A tryptophan set in a loop was the most distinctive residue of this binding site, which also offered a patch of strand residues and several arginines. The target was a phosphatidylethanolamine-binding protein from Sutterella, possibly a single domain of it, and the binder was an 83-residue minibinder. Every structure and outcome here was computed, and none was measured.

Target sequence: MELYSKTLAQGGRIPERCAYGRLGESGETVPSDNLNPHLAWSKVPEGTRAYVVACLDDDVPTDFGELVDGELPAWQPRRRFVHWVQANVPAEVTEIAEGALSNDSKLAPGFGLAGVNDYSRGNPVEPGAVGTGYDGPCPPGIDSRHHVYRWIVAALDAELQLPEVFTWSDVAEAMKGHVLACSELQGFYSLNPRLAERAGTH

Starting binder sequence: MEEFKKELEELAKEAKEKGANAMLKVPLSIIGNKGEYAIFLFVDDEVHFSHNPETEITKEEAEKLLELGKEFLEEFKKFLEER

Predicted structure:
Amino acid sequence: MELYSKTLAQGGRIPERCAYGRLGESGETVPSDNLNPHLAWSKVPEGTRAYVVACLDDDVPTDFGELVDGELPAWQPRRRFVHWVQANVPAEVTEIAEGALSNDSKLAPGFGLAGVNDYSRGNPVEPGAVGTGYDGPCPPGIDSRHHVYRWIVAALDAELQLPEVFTWSDVAEAMKGHVLACSELQGFYSLNPRLAERAGTH
Amino acid sequence: MEEFKKELEELAKEAKEKGANAMLKVPLSIIGNKGEYAIFLFVDDEVHFSHNPETEITKEEAEKLLELGKEFLEEFKKFLEER
């Protein structure tokens, strides 16, 4: 199974329009367009019944109290942040257009089920609001790391049985033993003016 | 070290196709850590890394990763200049 994007280059900078936050003119974090990237996949395994689509950031800092030269150090403990979990995407779907599942279209029909992402912060959220479906990058502006974001498509041999309100953890557990193939794209993003200016020069 | 040379060659090929930024997945065993992998991210002249967050990395191990990443970046730059 091959995964590609017209939006993302493998190992490239994530376009600001696909982020939740971008740098304003004074270096402050301001809202961006929050669009899911274009994703398309091919060479799907025989027997595929559904897909899972996700976006994960494994670089989120856990300790904001220890700074080195005003920044969060690279070696501090990190945690996973779930930006997107879409489950039971129909087997005939092999492409998601940029922005097709974003903002007012988070619950667009024909793409399976939108799960709760970590912008919910463990609280109840309204379906289609921030904290459900795709909500893009907004890494801390004082982090010395670029964050690496992973877009994942998994082809499954069955539709998953999930709670009405579900998370990545529910999906990851439910898909055990059902994954026929898995592919990913990786991009990077930062809201640290020191890092974003250098990456933005081309 | 032989596996890293092959990976550097593939990385340089991708950089010619995609621009100066690059990612390289490496086993954490290169610094003696028992975790699975790290990802080097090369942006301009800077080296960054990401890793599975369940794997603990000490300050000393992070410094070793960054040193290795700088060595890889220098080899990568030499390859680009020769082409």

Each mutant carried one substitution in the binder and was compared with the parent sequence, meaning the best design up to that point.

## Mutant 1: V43->R

The prediction for V43->R placed it about level with the parent sequence. On the binder's second strand, valine had rested against target H146, F188 and A199. Arginine kept H146 and F188, exchanged A199 for E197, and hydrogen-bonded to the backbone of target L195. Meanwhile, binder E46 lost its salt bridge to target R194. Gains and losses may have cancelled, and valine was retained.

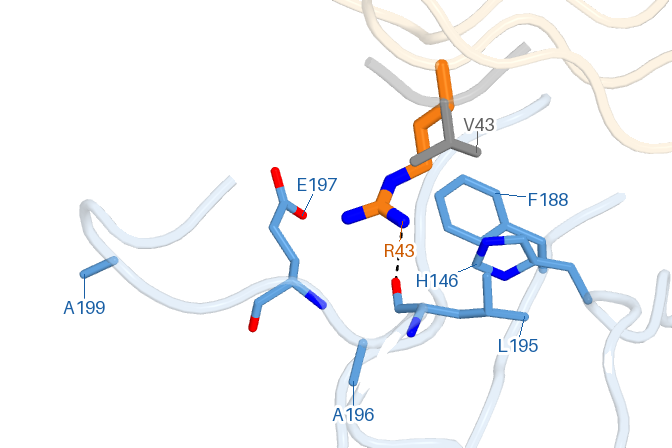
V43->R is shown with the old side chain in gray, the new one in orange, and target residues including H146, F188 and L195 in blue. Here and below, any dashes link polar atoms that lie close in one sampled model; the text counts only contacts that most of the models share.

## Mutant 2: M23->Y

Predicted binding after M23->Y was about the same. Methionine, on the first strand, had stretched across target G11, V148, Q186, G187 and F188, whereas tyrosine met only V148 and Q186. The ring's broad surface perhaps made up for its narrower set of partners. It was not carried forward.

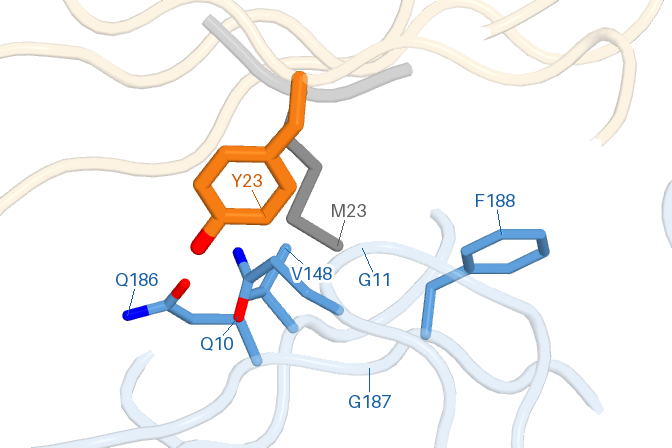
M23->Y is shown beside target G11, V148, Q186, G187 and F188.

## Mutant 3: P53->Y

After P53->Y, the binder showed a large loss in predicted affinity. This loop proline had nestled against target D58, R78 and R79, and the mutant could not be placed reliably on the target. Proline is compact and restricts the backbone, so tyrosine may have both loosened the loop and crowded the site. Proline stayed.

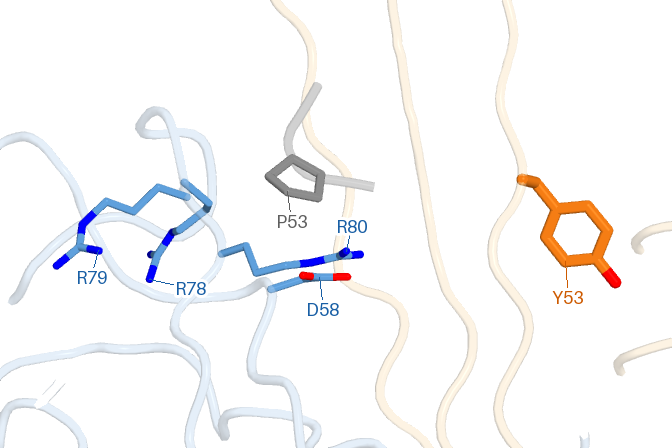
P53->Y is laid onto the parent's pose, with target D58, R78, R79 and R80.

## Mutant 4: F49->P

Once the binder acquired F49->P, the modelled complex was far less stable. On the third strand, phenylalanine had contacted target A74 and R145 while its backbone hydrogen-bonded to R145. No trustworthy binding arrangement emerged for the mutant, which was dropped. Proline lacks an amide hydrogen and fits strands poorly, so it probably disturbed the backbone as well as removing the aromatic surface.

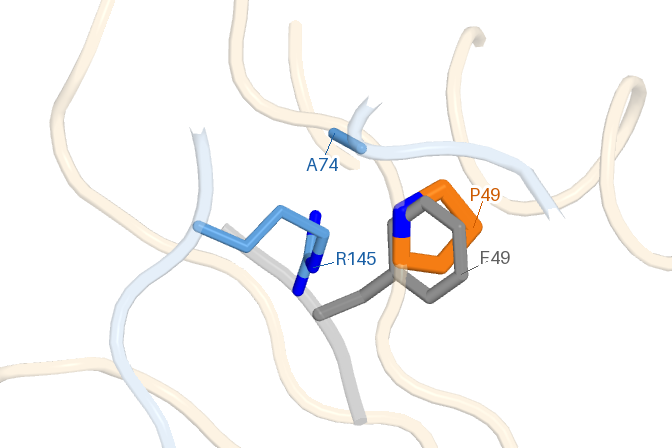
F49->P is shown with target A74 and R145.

## Mutant 5: A62->L

When A62->L was applied, predicted binding went down. Alanine, in the binder's second helix, had lain against the target's loop tryptophan, W75. With leucine, the binder's position became uncertain. A methyl group may have been all that fitted comfortably between helix and indole ring, and alanine was kept.

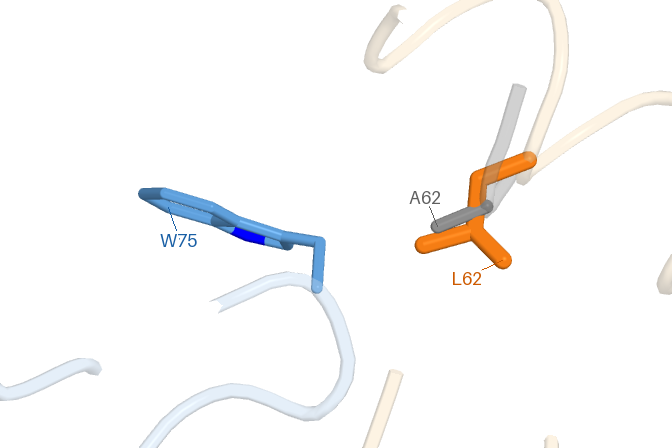
A62->L is overlaid on the parent's pose next to target W75.

## Mutant 6: H51->K

With H51->K, computed binding came out far weaker than for the parent sequence. The loop histidine had formed a hydrogen bond with target R145, and the mutant had no dependable docking geometry. Neutral histidine can accept a hydrogen bond from arginine, whereas charged lysine cannot and would probably be repelled. The substitution was discarded.

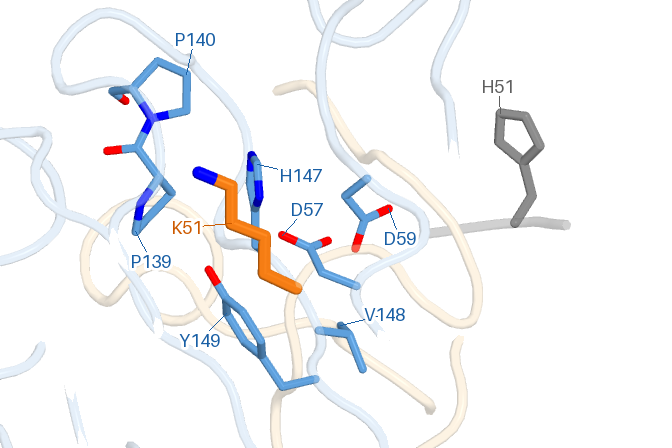
H51->K is laid onto the parent's pose among target residues including D57, D59, H147 and Y149.

## Mutant 7: L41->A

The prediction for L41->A placed it above the parent sequence. Leucine, on the second strand, had pressed against target H146 and F188, while alanine only grazed target V148. The gains appeared elsewhere: binder D44 formed a salt bridge with target R13 and met target A199, and binder P53 reached target R80.

Removing bulk may have let the binder settle more favorably, a reminder that a side chain can touch the target and still be in the way. This mutant became the parent sequence.

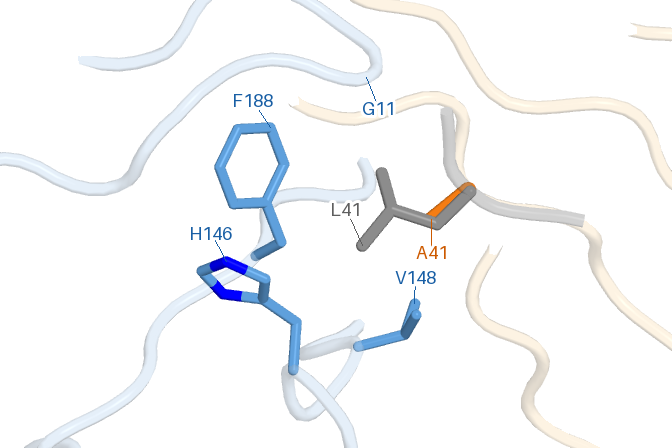
L41->A is shown with target G11, H146, V148 and F188.

## Mutant 8: M23->F

Binding after M23->F was predicted to be far weaker. Phenylalanine preserved methionine's contacts with target G11, V148 and Q186 but missed G187 and F188. Binder D44 also lost its salt bridge to target R13, and binder H48 lost its contact with target R145 and its hydrogen bond to the backbone of target H146. The rigid ring may have shifted the whole sheet, so that the cost spread to other positions. Methionine remained.

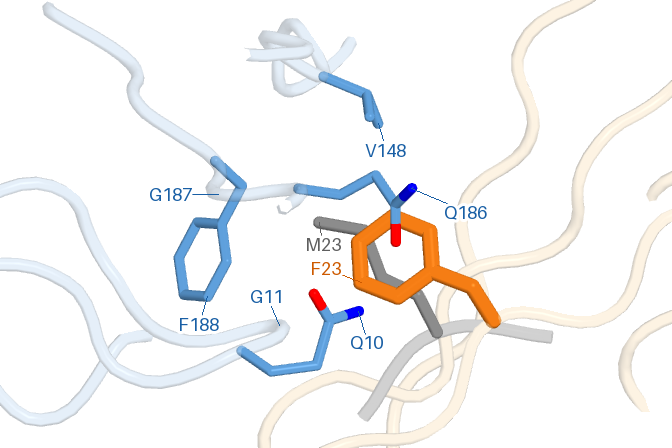
M23->F is shown against target G11, V148, Q186, G187 and F188.

## Mutant 9: M23->Y in the A41 background

After M23->Y, the binder's expected affinity fell far below that of the parent sequence. Methionine's broad contact with the target strands gave way to a complex that could not be modelled with confidence, and tyrosine was rejected.

The same substitution had been neutral when the binder still carried L41. Perhaps the fit obtained with A41 left less room for a ring, which would also account for phenylalanine. Tolerance in one background did not transfer to another.

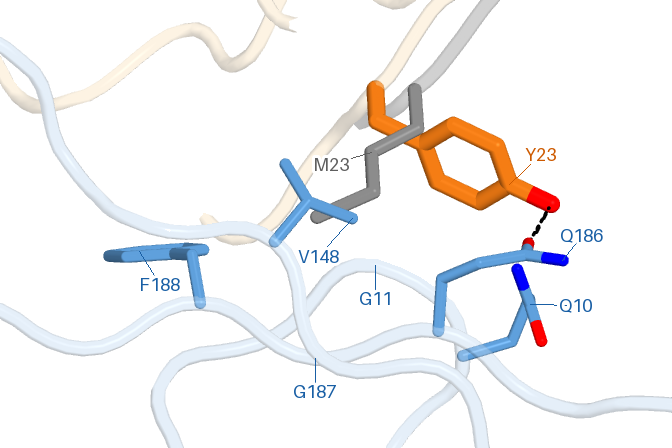
M23->Y is shown with target Q10, G11, V148, Q186, G187 and F188.

## Mutant 10: V43->N

With the binder carrying V43->N, the complex was predicted to be much less stable. Valine had covered the rings of target H146 and F188, and the mutant found no well-defined placement. Arginine, tolerated here in the earlier background, has an aliphatic stem that the short, polar asparagine lacks. This suggested a need for nonpolar surface, and valine was kept.

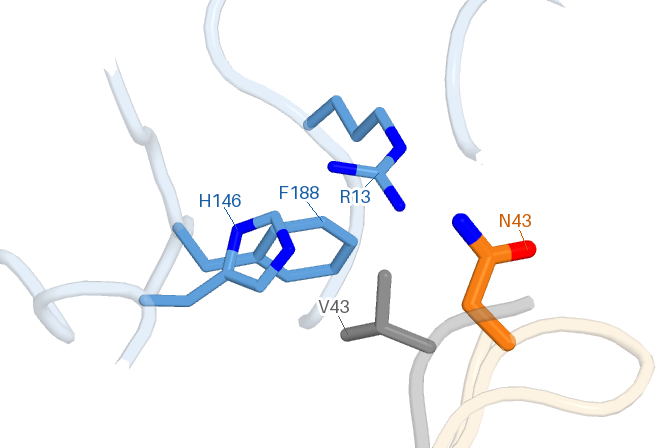
V43->N is shown near target R13, H146 and F188.

## Mutant 11: N21->Q

When N21->Q was introduced, modelled binding dropped. The loop asparagine had leaned on target F188. Glutamine instead touched target G12 and made a backbone-to-backbone hydrogen bond with target Q10, while binder H51 and E54 picked up contacts with target R78. However, binder D44 lost its interactions with target R13, R198 and A199. One extra methylene seemed to rearrange the interface at a net cost, and asparagine stayed.

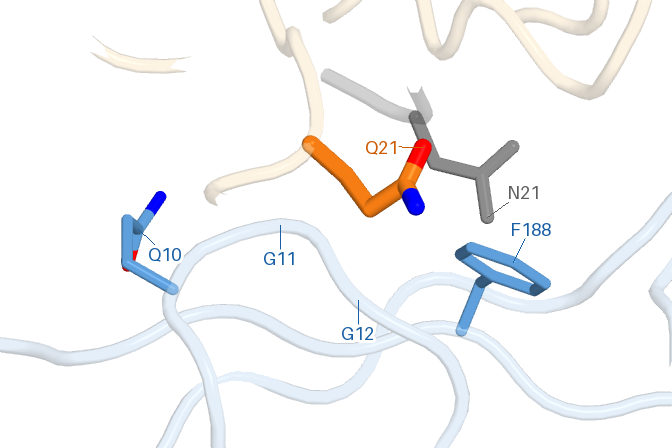
N21->Q is shown with target Q10, G11, G12 and F188.

## Mutant 12: E46->Q

With E46->Q, predicted binding came out much weaker. Glutamate, on the third strand, had lain along target R198 and formed a salt bridge with it. Glutamine kept the contact without the charge pairing. Binder D44 also let go of target A199, and binder H48 of target R145. Because the two side chains are nearly the same size, the missing charge beside the target's arginines was the likely cause. Glutamate was retained.

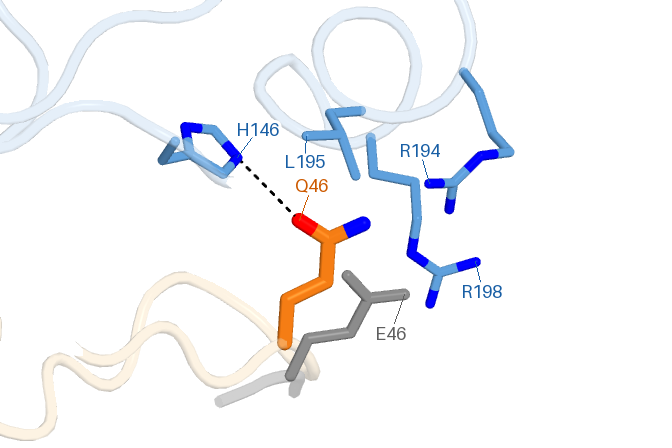
E46->Q is shown beside target H146, R194, L195 and R198.

## Mutant 13: S50->K

The calculation put S50->K far below the parent sequence. Serine, on the third strand, had hydrogen-bonded to target D59 and sat against target V148. The mutant's bound position was unresolved. Although lysine might seem a natural partner for aspartate, it was probably too long for this space, and target R150 nearby may have repelled it. Serine stayed.

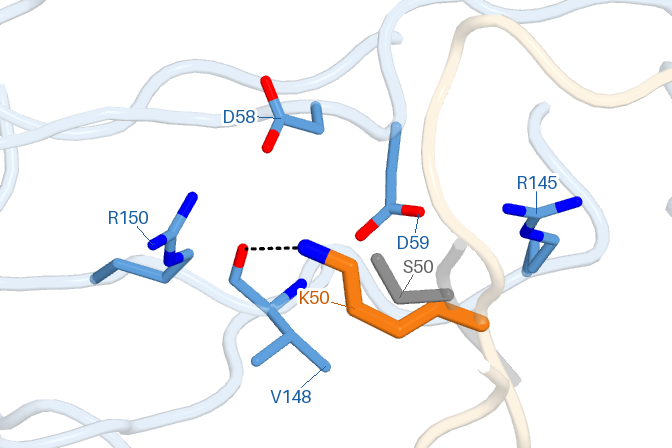
S50->K is shown among target D58, D59, R145, V148 and R150.

## Mutant 14: H48->I

Computed binding after H48->I was far weaker. This third-strand histidine had fitted against target R145, H146 and L195 and hydrogen-bonded to the H146 backbone. Isoleucine touched target H146 and F188, but its side chain could offer no such bond. Binder N21 and M23 both lost target F188, and M23 also lost G187. The branched side chain apparently gave up a polar anchor and displaced its neighbors, and it was not adopted.

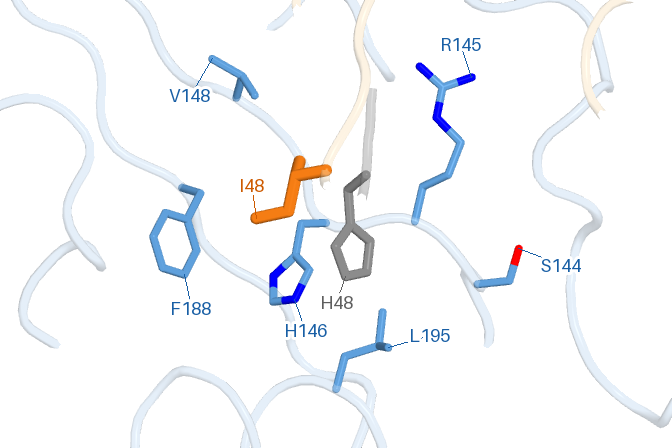
H48->I is shown with target residues including R145, H146, F188 and L195.

## Mutant 15: I57->R

After I57->R, the binder showed a steep loss in modelled affinity. The loop isoleucine had only brushed target W75, yet the mutant could not be docked convincingly. So slight a contact did not explain the result. Isoleucine may have supported the binder's own fold, or added positive charge may have suited this arginine-rich site poorly. The parent sequence was unchanged.

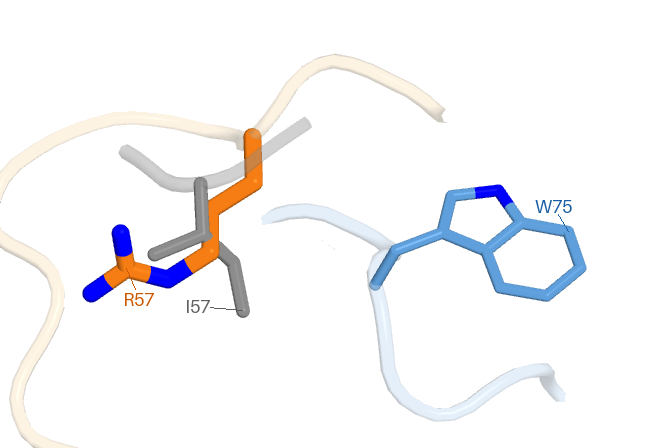
I57->R is superimposed on the parent's pose near target W75.

## Mutant 16: F49->W

Once the binder acquired F49->W, the predicted complex was more stable. Tryptophan kept phenylalanine's contacts with target A74 and R145, including the backbone hydrogen bond, and extended to target W75. Unlike proline at this position, it presumably preserved the strand while burying more aromatic surface. The substitution was carried forward into the parent sequence.

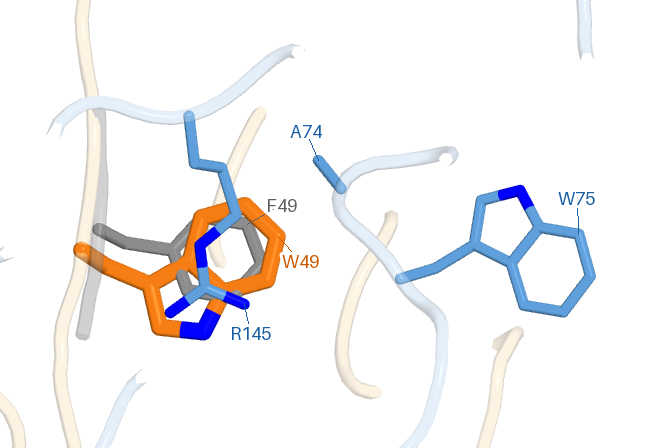
F49->W is shown with target A74, W75 and R145.

## Mutant 17: F76->Y

When F76->Y was applied, expected binding went down sharply. Neither residue, in the binder's second helix, made a lasting contact with the target. Binder E46 lost its salt bridge to target R194, but the same loss had accompanied the neutral V43->R, so the contacts left this outcome largely unexplained. The added hydroxyl might have disturbed the binder's internal packing. Phenylalanine was kept.

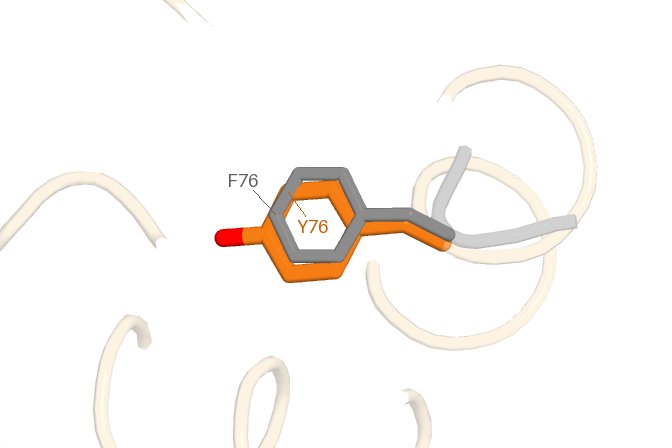
F76->Y is shown with no target residue close enough to be drawn.

## The final design and the target's preferences

The best design was L41->A + F49->W, which was predicted to bind far better than the starting binder and had a confidently modelled interface.

Final binder sequence: MEEFKKELEELAKEAKEKGANAMLKVPLSIIGNKGEYAIFAFVDDEVHWSHNPETEITKEEAEKLLELGKEFLEEFKKFLEER

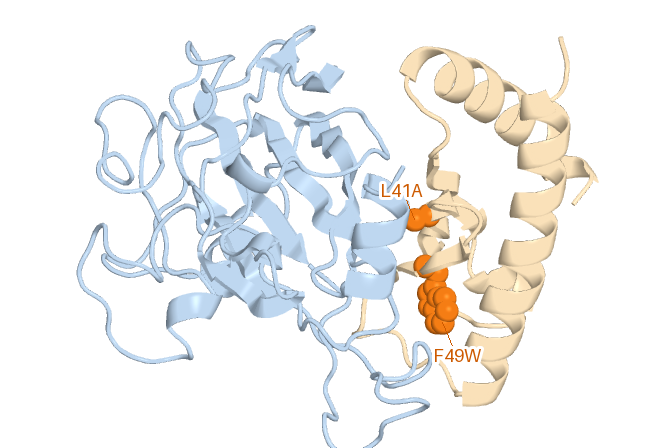
The whole final complex is shown with the target in pale blue, the binder in pale orange, and the side chains from L41->A + F49->W as orange spheres.

The predictions favored a close fit between the binder's strands and the target surface around H146, V148 and F188. On the binder, that meant flexible methionine at 23, small alanine at 41, nonpolar surface at 43, and asparagine over glutamine at 21. Around target W75, they favored a large aromatic at binder position 49 and a small residue at 62, with binder K59 also lying against that tryptophan.

The preferred polar anchors were a negative charge at binder 46 for target R198, histidine at binder 48 for the backbone of target H146, and serine at binder 50 for target D59. Proline suited binder position 53, against the target loop from R78 to R80.

The changes to avoid in the binder, by these predictions, were long positive side chains at 50, 51 and 57, proline at 49, tyrosine at 53 or 76, and an aromatic ring at 23 once position 41 was alanine.